# Shaping a nanobody against cytochrome c

A lone tryptophan stands out at this site, on a surface of helices, a strand and loops dotted with alanines and charged side chains. It belongs to our target, a cytochrome c from Sphingomonadales.

Here is the target: MKKMLILAALVGLTASPAQAEHWDVIGTKLKDTCPIGKYMAIVKDFNQWGRSYGYTATILTPIQDQDQTMFWWIGKTENAAKFGAAWDAWRDGLSDPNSTPAKLQARFADCATNHSRSGYDAW

And here is the starting nanobody: DVQLVESGGGLVQAGGSLGLSCAASGTIGKIYRVGWYRQAPGKQREMVATSSFAGVIIYADSAKGRFTISRDNAKNTVYLQMNSLKPEDTAVYYCNYQLELRFGVNEDYWGQGTQVTVSS

In silico complex, binder last:
């Protein structure tokens, strides 16, 4: 048996230096007119848009929390640069009422109020 | 702080028209969304019409085709034109401004309300 391919496979597996995953964390409350199911439908449509930019939102609803009316939007990108690109695409889209970002923003605004927003490195 | 003043309410006969306005004053900052809500006696407050930052408009089904929301950003004023009014439109109408407090954080501000009464 000849061992001629092992070194090339190892070189192909060397990764770039690790970067912190970026977490975009938003504390959110639903408006009285917006049941959670309606909100989750908007999140689903947002995630279809965000996939093109490497941004994925996960929603944390409270099981045990000091405030059972607060839920958390956890937006993740591979790194801070990817978050910046996703944010630029979102912001730039908001200037056009026919854009996907503008339509999503209108639906979110009718449904929820954002009480806090923070960015984190996740290791 | 922000103050909102609604005007234009009153008594009107069924089939008539009425225009509401809401002027915002004080430290307005960025407007995230503006709109009109209403509350009839014994009922929960409901959305009537809203306009987002980008100008995306959403109407309640009960308002579509009869009501028109518009804005004058230079005057910080939002309007609701109500046509073909029905007795069921009788309510206190509230304007709402959702303003950016700081990056990524917003807050709702409400007017005192203006009575609209539609007689048959």
């Amino acid at each position: 048996m000849k061992k001629m391919l092992i070194l090339a496979a190892l070189v192909g597996l060397t990764a770039s230096p690790a970067q912190a995953e970026h977490w975009d964390v938003i504390g959110t409350k639903l408006k009285d007119t917006c049941p959670i199911g309606k909100y989750m439908a908007i999140v689903k449509d947002f995630n279809q848009w965000g996939r093109s930019y490497g941004y994925t939102a996960t929603i944390l609803t409270p099981i045990q929390d000091q405030d059972q009316t607060m839920f958390w939007w956890i937006g993740k990108t591979e790194n801070a640069a990817k978050f910046g690109a996703a944010w630029d695409a979102w912001r730039d889209g908001l200037s056009d009422p026919n854009s996907t970002p503008a339509k999503l923003q209108a639906r979110f605004a009718d449904c929820a109020t954002n009480h806090s927003r923070s960015g984190y490195d996740a290791w | 702080d922000v103050q909102l003043v609604e005007s234009g309410g009153g008594l009107v006969q069924a089939g008539g028209s009425l225009g509401l306005s809401c002027a915002a004053s004080g430290t307005i900052g960025k407007i995230y969304r503006v709109g009109w809500y209403r509350q009839a006696p014994g009922k929960q407050r409901e959305m009537v019409a809203t306009s987002s930052f980008a100008g995306v408009i959403i109407y309640a089904d009960s308002a579509k085709g009869r009501f028109t929301i518009s804005r004058d950003n230079a005057k910080n004023t939002v309007y609701l034109q109500m046509n073909s009014l029905k007795p069921e439109d009788t309510a206190v109408y509230y304007c709402n401004y959702q303003l950016e407090l700081r990056f990524g954080v917003n807050e709702d501000y409400w007017g005192q309300g203006t009575q609209v009464t539609v007689s048959s």

Every structure and every effect on binding that we discuss comes from computation, not from experiment. Numbering runs sequentially along each chain and follows no antibody scheme. Each step makes one replacement in the binder, starting from the best design so far, and is judged against that design.

## 1. Leucine in place of Tyr32

Bearing leucine in place of Tyr32, in CDR1, the binder is predicted to bind more strongly. The tyrosine lies against the target's Gln105 and Ala109. Leucine gives up that packing but keeps the hydrogen bond to Gln105, which comes from the binder's backbone. Elsewhere, binder Gln98 settles against Ala109, while binder Asp108 loses its hydrogen bond to target Thr113. Perhaps the smaller side chain lets its neighbours seat better. We keep the leucine.

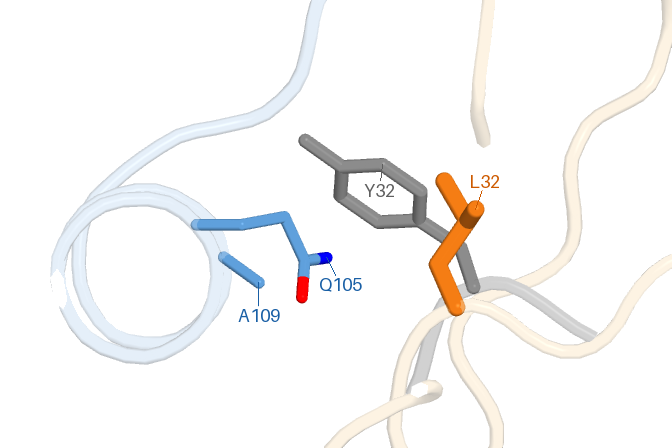
Leucine in place of Tyr32 near target Gln105 and Ala109, with the old side chain gray, the new one orange and target residues blue. Only one of the repeated predictions is pictured each time, with dashes for its possible hydrogen bonds; the text counts only contacts that most of the models share.

## 2. Leucine in place of Phe53

With leucine in place of Phe53, in CDR2, the binder is expected to bind more tightly. Phenylalanine only grazes target Gln105, and leucine grazes both Gln105 and Leu94. A hydrogen bond from binder Thr50 to target Asp110, seen in the starting design, also shows up again. Such light contacts don't fully explain the gain. Leu53 carries forward.

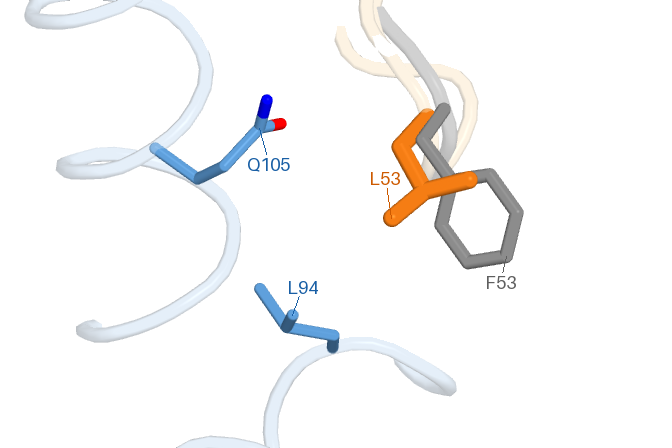
Leucine in place of Phe53, beside target Leu94 and Gln105.

## 3. Isoleucine in place of Ser52

The predicted outcome for isoleucine in place of Ser52, compared with the best design so far, is a large loss. This CDR2 serine rests against Ala106, on a target helix. With isoleucine, the complex has no reliable arrangement, so we have no new contacts to read. A branched side chain may simply need more room than the helix leaves.

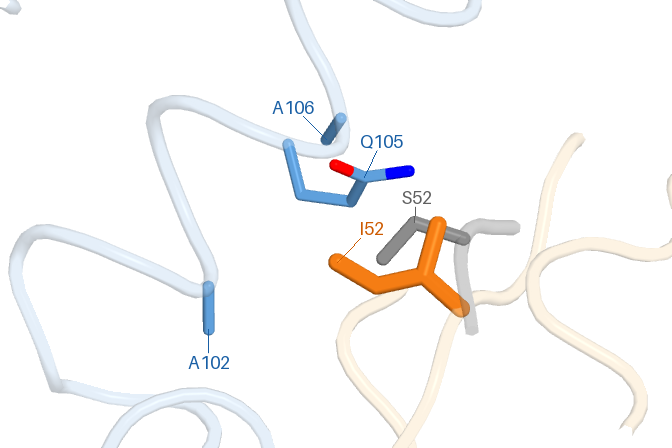
Isoleucine in place of Ser52, with target Ala102, Gln105 and Ala106.

## 4. Isoleucine in place of Asp108

According to the prediction, the variant with isoleucine in place of Asp108 binds far worse than the best design so far. The aspartate, in CDR3, forms a salt bridge with target Lys31, and the variant cannot be placed on the target with confidence. A hydrocarbon offers the lysine no countercharge, which is the likely problem. Asp108 stays.

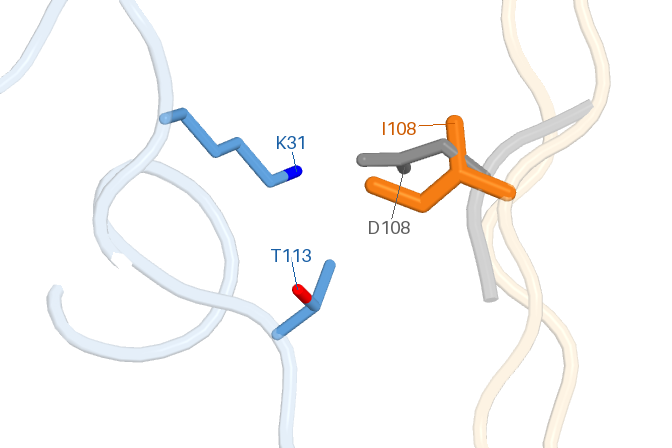
Isoleucine in place of Asp108, laid onto the earlier design's pose beside target Lys31 and Thr113.

## 5. Isoleucine in place of Ala54

Basically, isoleucine in place of Ala54 pushes predicted binding sharply downward. This CDR2 alanine nestles against target Ala102, and with isoleucine no dependable binding geometry emerges. Two alanines in contact bring their backbones close, so the extra bulk plausibly holds the surfaces apart. We keep the alanine.

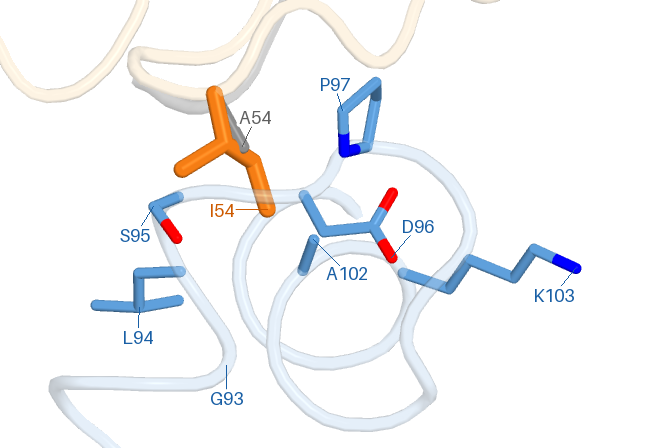
Isoleucine in place of Ala54, overlaid on the earlier design's pose, with target residues including Leu94, Pro97, Ala102 and Lys103.

## 6. Leucine in place of Ile58

Bearing leucine in place of Ile58, the binder has about the same predicted strength. The CDR2 isoleucine brushes target Ala106 and Asp110. Leucine sits more firmly on Ala106, but binder Thr50 loses its hydrogen bond to Asp110. The two changes may offset each other, and Ile58 remains.

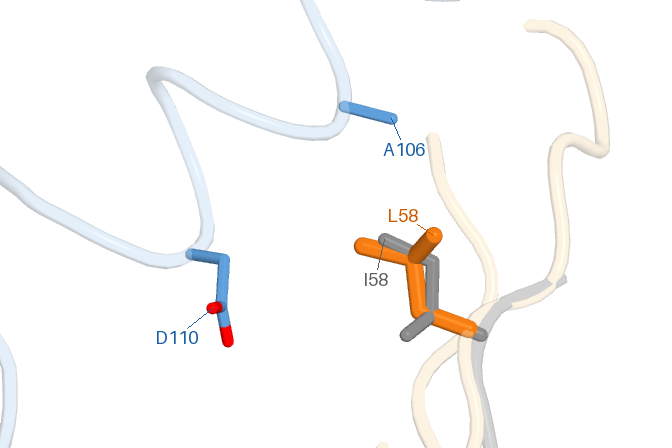
Leucine in place of Ile58, near target Ala106 and Asp110.

## 7. Alanine in place of Val105

With alanine in place of Val105, the binder is expected to bind much less tightly. The CDR3 valine covers His115 and Ser116 on the target strand, whereas alanine only just reaches Asn114 and His115.

The effects spread. Binder Phe103 leaves the target's tryptophan, Trp87, and target Asp110 loses its salt bridge to binder Arg33 and its hydrogen bond to Thr50. New contacts, from binder Ala54 to target Pro97 and binder Asp108 to target Thr113, don't compensate. Valine seems to help position the wider interface, and we retain it.

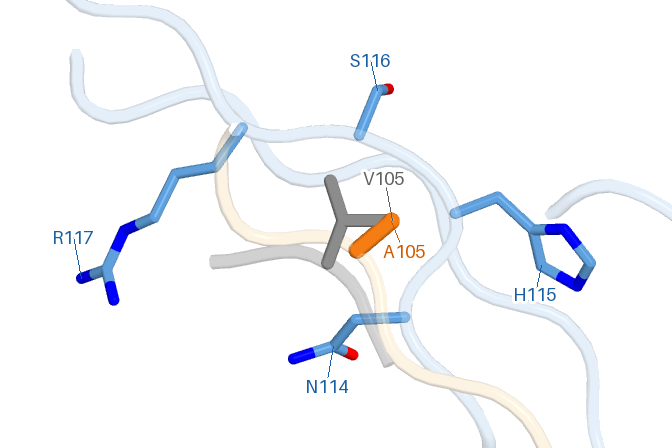
Alanine in place of Val105, along target Asn114, His115, Ser116 and Arg117.

## 8. Glutamate in place of Ser52

For glutamate in place of Ser52, the computed outcome against the best design so far is a heavy loss. Glutamate still touches target Ala106, but other binder residues suffer: Leu32 and Thr50 lose their hydrogen bonds to target Gln105 and Asp110, and binder Val56 lifts off target Ala102. A long, charged side chain apparently fits here only by disturbing its surroundings.

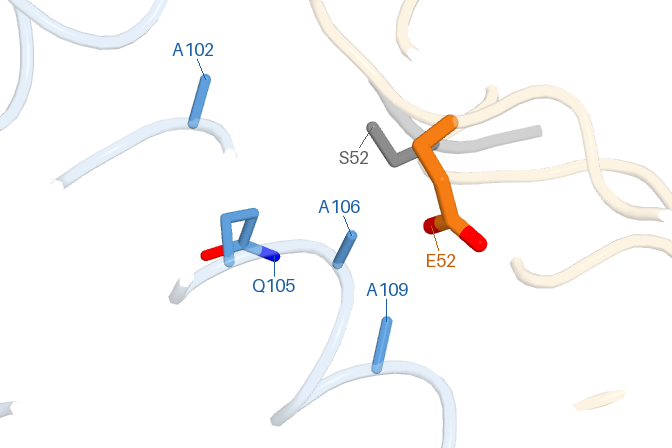
Glutamate in place of Ser52, with target Ala102, Gln105, Ala106 and Ala109.

## 9. Arginine in place of Ser52

According to the prediction, the variant with arginine in place of Ser52 binds far worse than the best design so far. Where serine meets target Ala106, arginine yields no trustworthy complex. You might expect a positive charge to suit the nearby target Asp110. But hydrophobic, acidic and basic replacements have now all fared badly, which points to size as the shared difficulty.

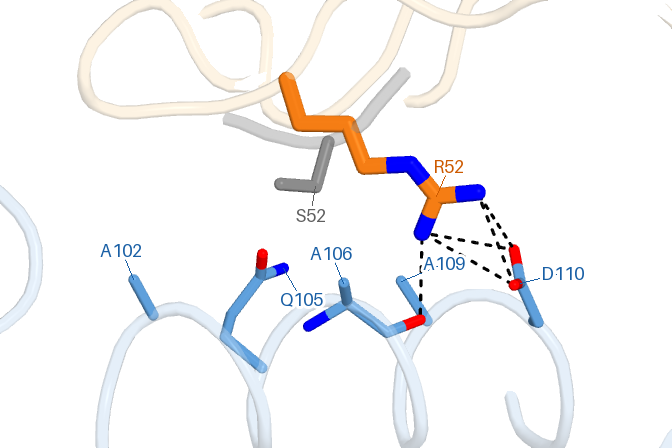
Arginine in place of Ser52, with target Ala102, Gln105, Ala106, Ala109 and Asp110.

## 10. Alanine in place of Ser52

Basically, alanine in place of Ser52 leaves predicted binding about where it is. Alanine preserves the contact with target Ala106, and the backbone of binder Leu53 gains a hydrogen bond to target Gln105. So the hydroxyl looks dispensable, provided the residue is small. With no clear advantage to switching, serine stays.

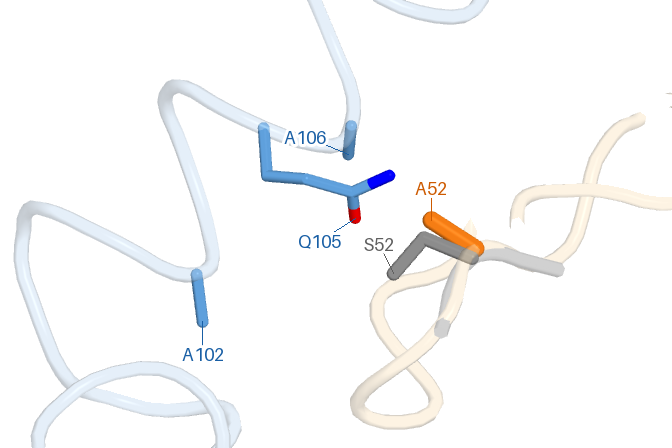
Alanine in place of Ser52, facing target Ala102, Gln105 and Ala106.

## 11. Valine in place of Asn106

Bearing valine in place of Asn106, the binder is predicted to bind far less strongly. This CDR3 asparagine lies along target Thr113 and Asn114. It pairs backbone to backbone with Asn114, and its side chain also hydrogen-bonds to that residue's main chain. Valine gives no convincing pose. Its side chain cannot hydrogen-bond, and its branching may fit the strand poorly.

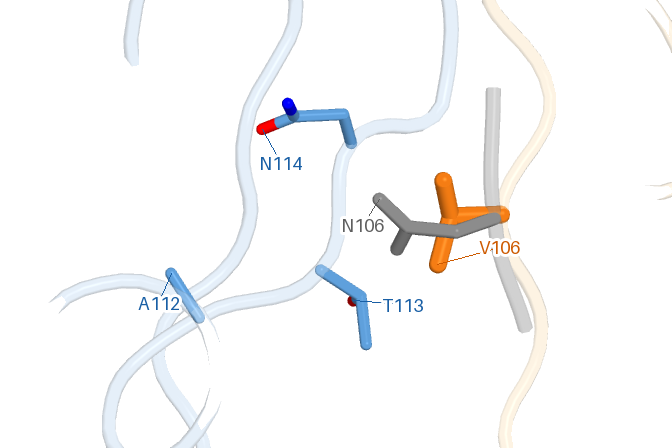
Valine in place of Asn106, superimposed on the earlier design's pose by target Ala112, Thr113 and Asn114.

## 12. Aspartate in place of Leu53

With aspartate in place of Leu53, the binder is expected to bind less tightly. Leucine's light touch on target Leu94 and Gln105 disappears, and aspartate finds no lasting partner. Binder Tyr37 takes over from Thr50 in bonding to target Asp110, while binder Leu32 loses its bond to Gln105. A carboxylate probably prefers water to this partly greasy spot. Leucine stays.

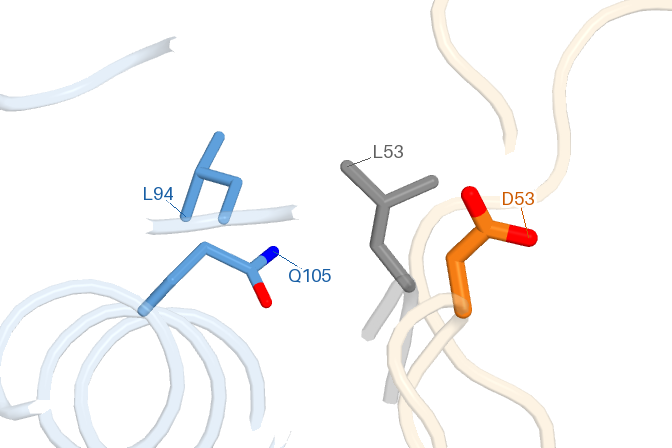
Aspartate in place of Leu53, near target Leu94 and Gln105.

## 13. Aspartate in place of Gln98

The modelled outcome for aspartate in place of Gln98, relative to the best design so far, is a loss. The CDR3 glutamine leans on target Ala109 and hydrogen-bonds to the backbone of Ala112. Aspartate trades both for a salt bridge with target Lys31. Binder Thr50 also loses its bond to target Asp110, and binder Asn106 its packing against target Asn114. The new charge pair seems worth less than glutamine's reach and donor group, so Gln98 remains.

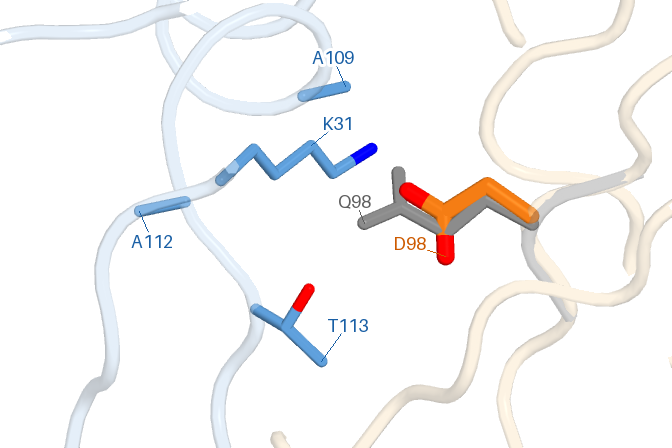
Aspartate in place of Gln98, among target Lys31, Ala109, Ala112 and Thr113.

## 14. Threonine in place of Asn106

According to the prediction, the variant with threonine in place of Asn106 binds worse than the best design so far. Threonine keeps the hydrogen bonds to target Asn114 but loses the snug fit against Thr113 and Asn114. Binder Gln98 gains a bond to the backbone of target Ala109. The penalty is milder than with the similarly shaped valine, suggesting that both polarity and shape matter. We keep asparagine.

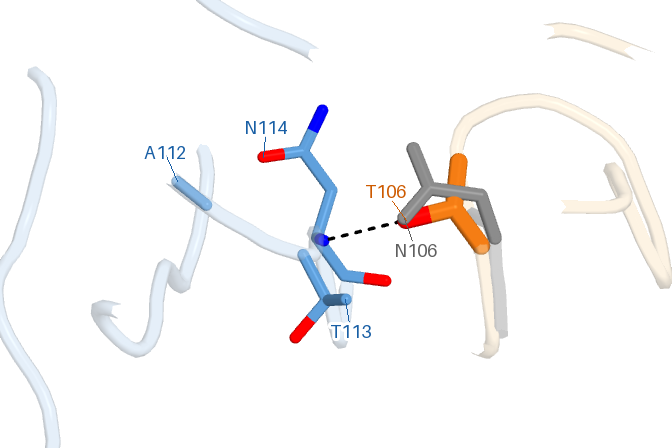
Threonine in place of Asn106, alongside target Ala112, Thr113 and Asn114.

## 15. Histidine in place of Gly104

Basically, histidine in place of Gly104 pushes computed binding downward. The CDR3 glycine skims target Asn114, Ser116 and Arg117. Histidine presses against target Trp87 and Arg117 and hydrogen-bonds to the latter, and binder Gln98 gains a bond to target Lys31. Yet binder Val105 slips off Ser116. The added contacts may come at the cost of a loop shape that glycine allows. Glycine stays.

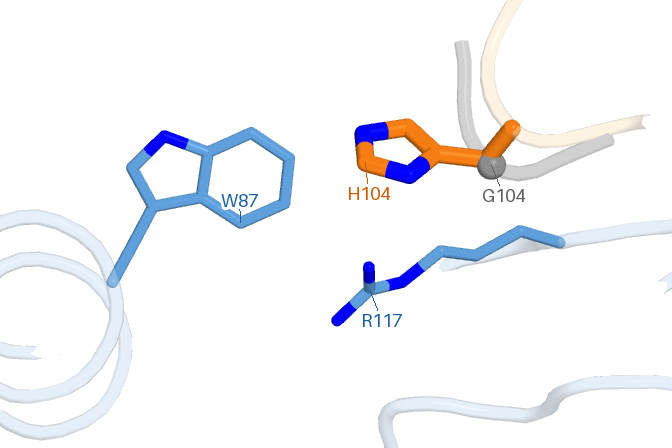
Histidine in place of Gly104, with target Trp87 and Arg117.

## 16. Leucine in place of Arg33

Bearing leucine in place of Arg33, the binder is predicted to bind far more strongly. The CDR1 arginine forms a salt bridge with target Asp110, but it also brings positive charge close to target Lys31. Leucine keeps the packing against target Ala109 and Asp110 without that charge.

The binder's framework gains contacts too: Tyr37 hydrogen-bonds to Lys31 and Asp110, and binder Arg45 meets target Thr33, although binder Thr50 loses its bond to Asp110. Relieving the repulsion and letting the framework approach probably outweigh the lost salt bridge. We carry Leu33 forward.

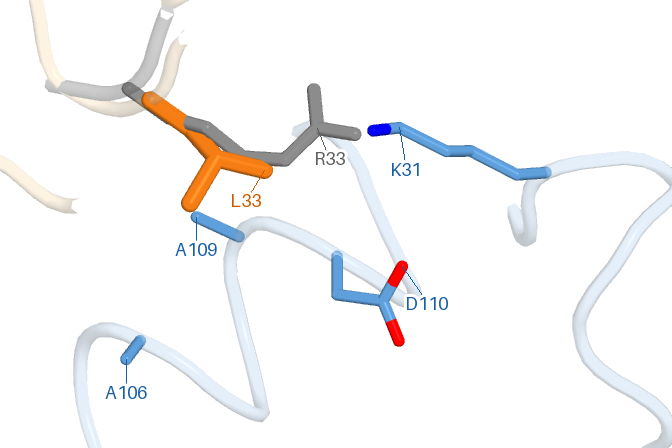
Leucine in place of Arg33, with target Lys31, Ala106, Ala109 and Asp110.

## 17. Alanine in place of Phe103

With alanine in place of Phe103, the binder is expected to bind about as tightly. The CDR3 phenylalanine rests on target Trp87, while alanine makes no consistent contact, and binder Met47 also comes away from target Asp110. The aromatic pairing looks impressive but appears to contribute little. With nothing gained, we keep Phe103.

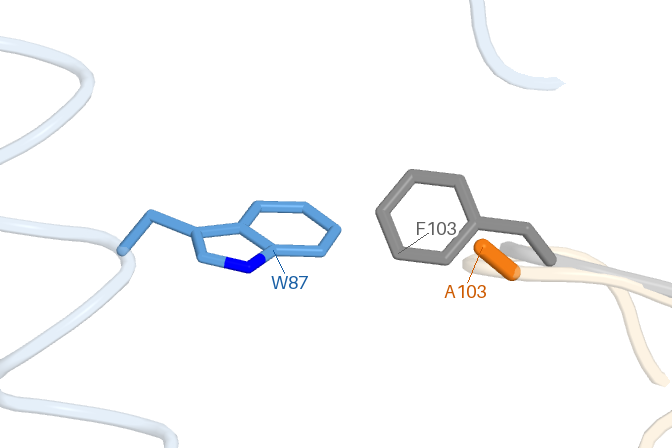
Alanine in place of Phe103, opposite target Trp87.

## What this target wants

The best design overall has leucine in place of Tyr32, Arg33 and Phe53. Its interface is modelled with confidence, and it is predicted to bind far better than the starting nanobody.

Here is its sequence: DVQLVESGGGLVQAGGSLGLSCAASGTIGKILLVGWYRQAPGKQREMVATSSLAGVIIYADSAKGRFTISRDNAKNTVYLQMNSLKPEDTAVYYCNYQLELRFGVNEDYWGQGTQVTVSS

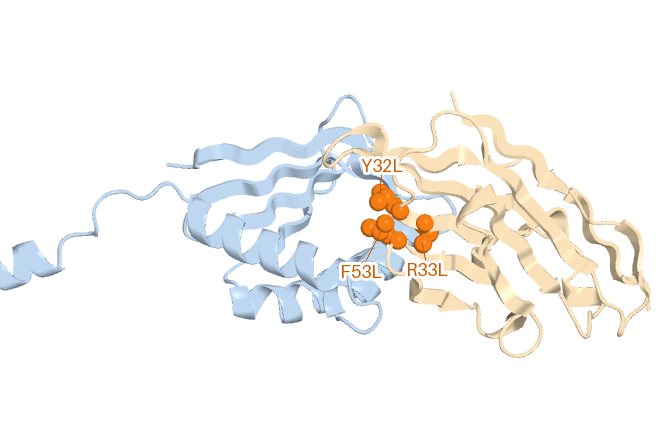
The whole final complex, with the target pale blue, the binder pale orange and the side chains that differ from the start as orange spheres.

Around target Lys31, the predictions favor acidic and neutral partners: the binder's Asp108 for the salt bridge, Tyr37 for hydrogen bonds, and an uncharged leucine at position 33. Along the target strand, they favor the binder's Gln98 and Asn106, whose amides reach the target backbone, with Val105 for packing and glycine at 104. Against the helix carrying target Ala102 and Ala106, they favor small residues at binder positions 52 and 54, with leucines nearby at 32 and 53.

They argue against bulk facing that helix, positive charge beside Lys31, aspartate at binder position 53 or 98, and trimming Val105. They also give little reason to chase the target's tryptophan: a close fit to the helix and strand, with compatible charges around the lysine, appears to matter more.